# Mutating a minibinder against rice ubiquitin-related modifier 1

The target is the ubiquitin-related modifier 1 homolog from Oryza sativa subsp. japonica.

Target sequence: MHLTLEFGGGLELLLEKSTKVHKVDLQPNDGDGKVVMKGLLAWVKSNLIKERPEMFLKGDSVRPGVLVLINDCDWELCGGLDAELEEKDVVVFISTLHGG

Starting binder sequence: DKKKKEKLFKILERIAIYLAYKYKDKKNEEYTKKVSGVDVTFVSGDDGKKKKAKIYEEGDKVKVFVDDPGFNFSKGYIEIEKKDVDKLLKKIQ

All structures and binding outcomes here are computed predictions, and none comes from an experiment.

## 1. I17L and Y18R

What do I17L and Y18R do in the binder's first helix?

Result: Predicted affinity falls sharply, and the starting design remains the template. In that design, I17 rests against target L67 and H98, while Y18 lies against target L69, V92 and I94 and hydrogen-bonds to target D72. The variant cannot be placed reliably, so its contacts are unknown. A charged arginine may suit this hydrophobic patch poorly, but neither mutation is tested alone.

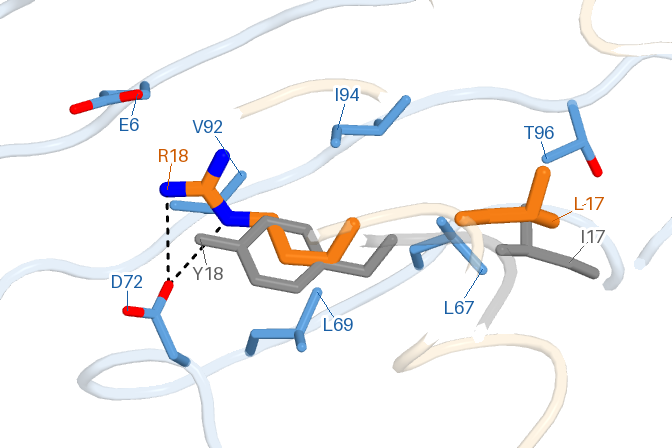
Y18R and I17L, with old side chains in gray, new ones in orange, and target residues including L67, L69, D72 and I94 in blue. The close-ups each come from a single predicted structure, whose polar contacts are dashed; the discussion ignores those that don't recur across predictions.

## 2. K22R and P69K

How does the binder fare with K22R in its first helix and P69K in a loop?

Result: The variant outperforms in silico and becomes the template. K22 only grazes target D72, whereas R22 forms a salt bridge with target E6. Binder position 69 just brushes target L97 and H98 with either residue. The new charge pair is a plausible explanation, though P69K may contribute.

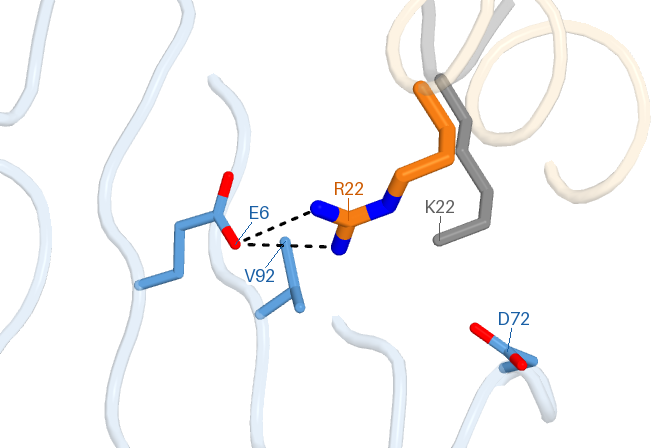
K22R beside target E6, D72 and V92.

## 3. N72D

What follows when N72D puts a negative charge in a binder loop?

Result: Predicted affinity rises, and the mutation is kept. Neither side chain holds a lasting contact with the target. Elsewhere, binder S36 gains hydrogen bonds to the backbone of target D72 and D74 and settles against C73, while binder I11, I15 and Y18 lose some packing. The benefit may therefore come indirectly, from a shift in how the binder sits.

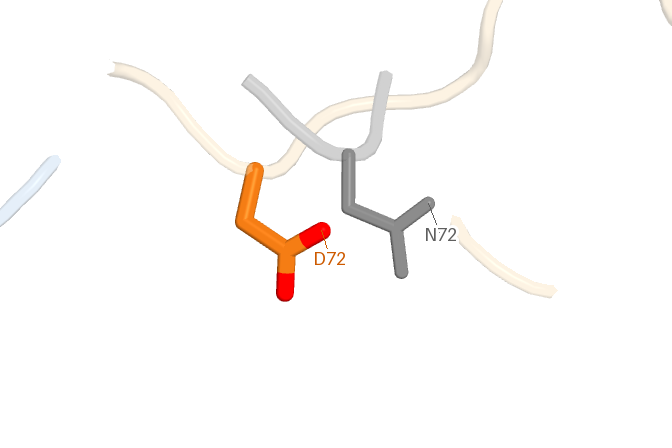
Binder N72D, with no target residue near enough to draw.

## 4. G48K and K63Y

What is the effect of G48K in a binder loop together with K63Y in the fourth strand?

Result: The pair is predicted to be harmful and is dropped. Neither position engages the target before or after. The first helix regains the packing lost in the previous variant, but the salt bridge from binder R22 to target E6 disappears, which may be part of the cost.

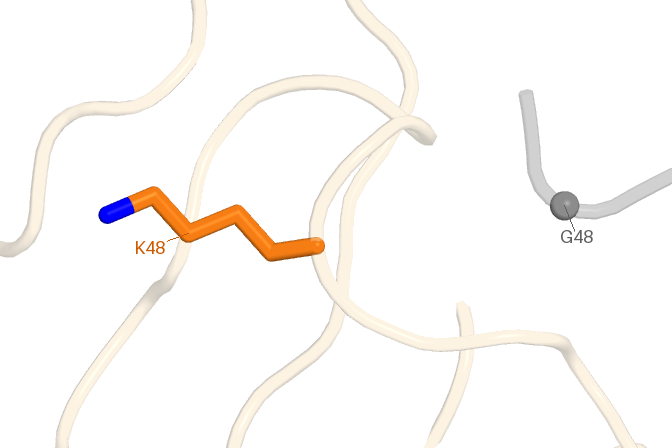
G48K, with the old binder overlaid on the new pose and no target residue in drawing range.

## 5. D39P, V40A and A53N

How do D39P and V40A in the binder's second strand combine with A53N in a loop?

Result: Predicted affinity is slightly higher, and all three join the template. These positions have no stable target contact in either form. Binder D72 now meets target G9, although it also approaches the like-charged target E12, and binder Y18, Y21 and F71 lose some packing. These mixed changes do not clearly explain the gain.

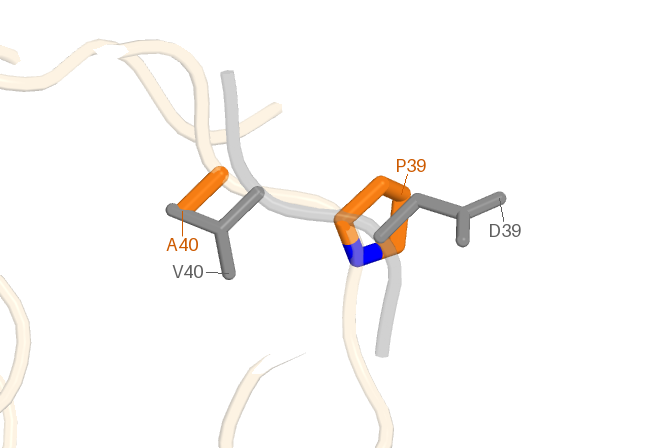
D39P and V40A, with no target residue close enough to show.

## 6. D72N

What happens when D72N returns the binder's loop residue to asparagine?

Result: The variant is less likely to bind, by the model, so aspartate stays. N72 loses the contact with target G9, and binder K24 comes near target K20, another positive charge. Relieving the possible repulsion from target E12 apparently does not compensate. Aspartate has now outperformed asparagine in two backgrounds.

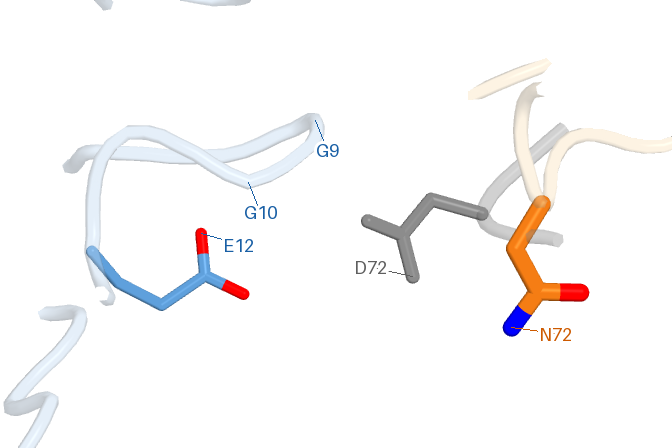
Binder D72N near target G9, G10 and E12.

## 7. V85L

Does V85L, in the binder's second helix, make a difference?

Result: It underperforms slightly in silico and is left out. Neither residue engages the target. Binder I11 gains contact with target D74, and binder K91 with target L77, but the hydrogen bond from binder Y21 to target E6 is lost, perhaps tipping the balance.

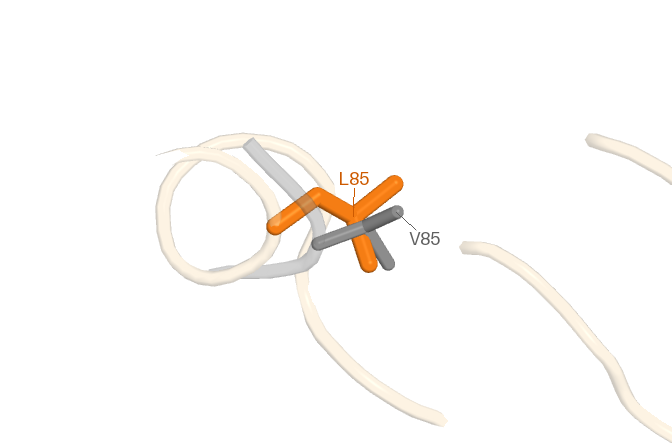
V85L, with no target residue within drawing distance.

## 8. K91H

What does K91H do further along that helix?

Result: Predicted affinity is lower, and the template keeps lysine. K91 only skims target L77, and H91 makes no lasting contact. Binder K69 actually gains a hydrogen bond to target H98, so the contacts leave this decline unexplained.

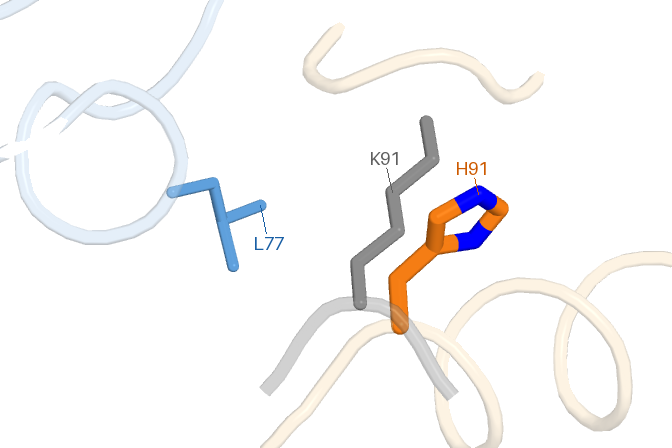
K91H beside target L77.

## 9. R14N, Y18I and D72Y

How does the binder respond to R14N and Y18I in the first helix, plus D72Y in the loop?

Result: Together they are predicted to be harmless but offer no clear gain, and the template stands. R14 forms salt bridges with target D74 and E76; N14 trades these for a hydrogen bond to D74 and still touches target L67. I18 covers target L69 and I94 as tyrosine does, but has no hydroxyl to bond with target D72. Binder Y72 extends the loop's contact from target G9 to G10. Gains may offset losses, but their shares cannot be separated.

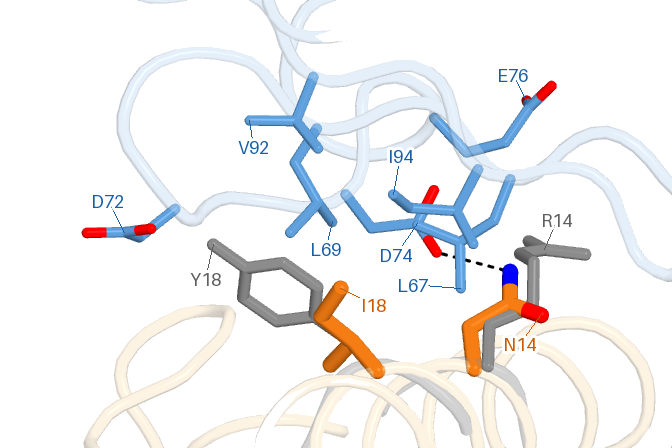
Y18I and R14N among target residues including L67, L69, D74, E76 and I94.

## 10. K33N

What comes of K33N in the binder's first strand?

Result: Predicted affinity falls, so lysine is retained. K33 lies against target D72 and forms a salt bridge with it, whereas the shorter, neutral asparagine has no steady partner. Binder R22 switches its salt bridge from target E6 to target D72. This suggests that each of these acids is best served by its own positive side chain.

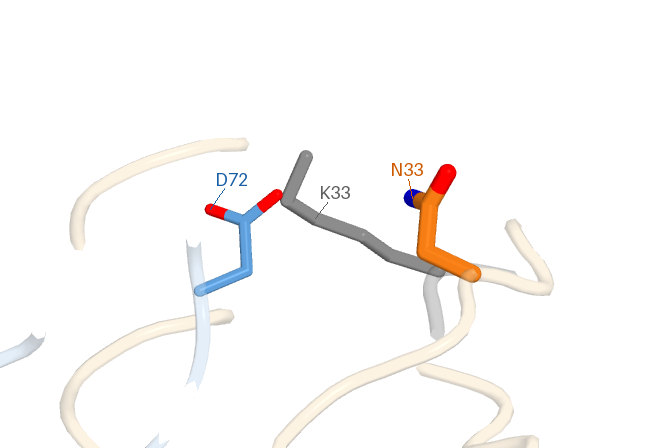
K33N with target D72.

## 11. E30I

How does E30I, on the same strand, affect the binder?

Result: Predicted affinity is about the same, and the mutation is not adopted. Neither glutamate nor isoleucine holds on to the target, which may be why exchanging a charge for a hydrophobic group matters little here.

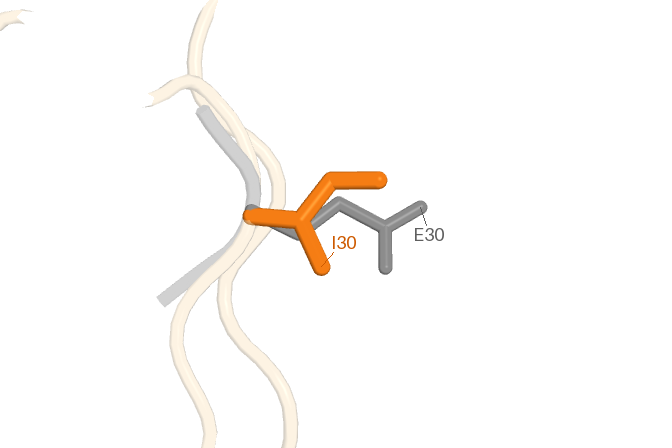
E30I, with no target residue near enough to appear.

## 12. R14K

What if R14K exchanges one positive side chain for another in the binder's first helix?

Result: The variant is about as likely to bind, by the model, and the template keeps arginine. Lysine preserves the salt bridges to target D74 and E76 and the packing against target L67. A long side chain with a positive tip seems sufficient for this role.

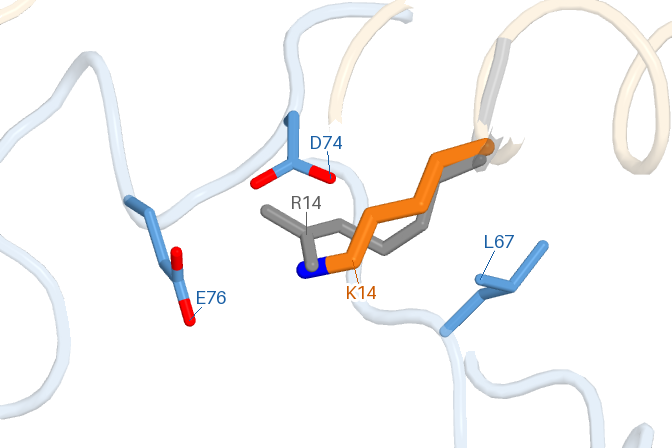
R14K with target L67, D74 and E76.

## 13. R14V and Y18W

What happens with R14V and Y18W on that helix?

Result: The variant underperforms in silico and is set aside. V14 touches target L67, L69 and D74 but cannot form salt bridges. W18 covers target L69, V92 and I94 without the hydrogen bond to target D72. Variant 9 gives up the same bonds at no net cost, but keeps a polar link to target D74 and the contact between binder position 72 and target G9. Both are missing here, which may matter, as may tryptophan's bulk.

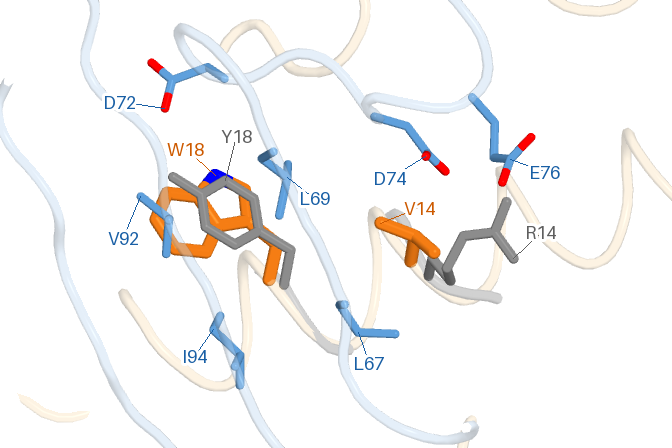
Y18W and R14V among target residues including L67, L69, D74, V92 and I94.

## 14. I15T

What does I15T, a smaller and more polar residue in the binder's first helix, change?

Result: It is predicted to be slightly helpful and is carried forward. Although I15 touches target D74 in the starting design, it has no persistent contact in the current template, and neither does T15. The contacts offer no reason for the gain.

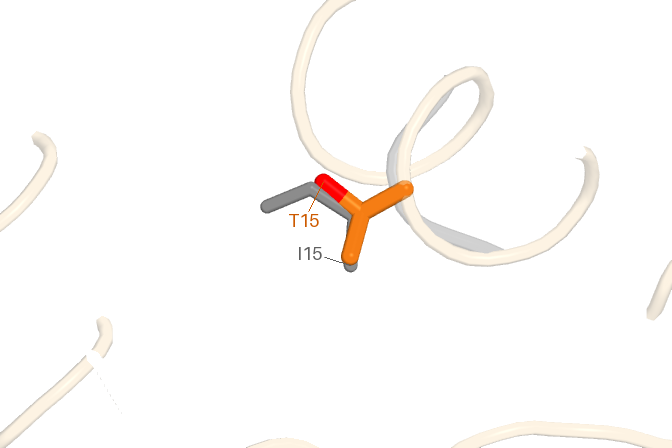
I15T, with no target residue close enough to draw.

## What does this target want from a binder?

The best design carries I15T, K22R, D39P, V40A, A53N, P69K and N72D. Its predicted affinity is far higher than the starting design's, and its interface is modelled with confidence.

Final binder sequence: DKKKKEKLFKILERTAIYLAYRYKDKKNEEYTKKVSGVPATFVSGDDGKKKKNKIYEEGDKVKVFVDDKGFDFSKGYIEIEKKDVDKLLKKIQ

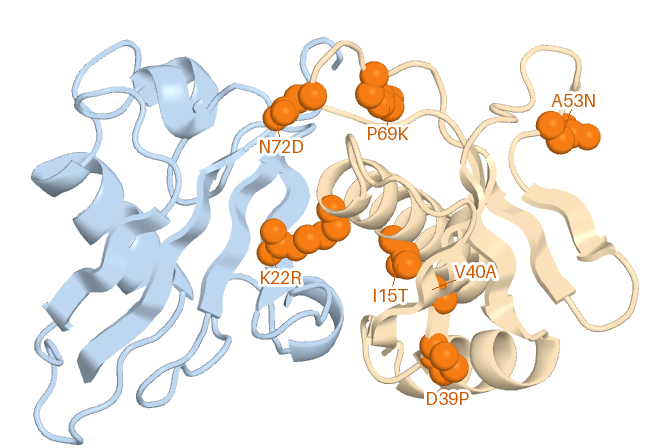
The final complex, with the target pale blue, the binder pale orange and side chains that differ from the start as orange spheres.

The predictions favor a helix that covers the target's hydrophobic strands, with binder I17 on target L67, Y18 on L69 and I94, and Y21 on G8 and I94. These tyrosines also hydrogen-bond to target D72 and E6, respectively. Binder I11 adds packing on target L77, and binder F73 on target G9 and I94.

Around that patch, they favor long, positive side chains on the binder: arginine or lysine at 14 for target D74 and E76, R22 for target E6, and K33 for target D72. In the binder's loops, S36 bonds to the target backbone, and aspartate is preferred to asparagine at 72.

The model disfavors the binder mutations K33N, K91H and, slightly, V85L. It also disfavors the pairs R14V with Y18W, G48K with K63Y, and above all I17L with Y18R, though no member of a pair can be blamed alone.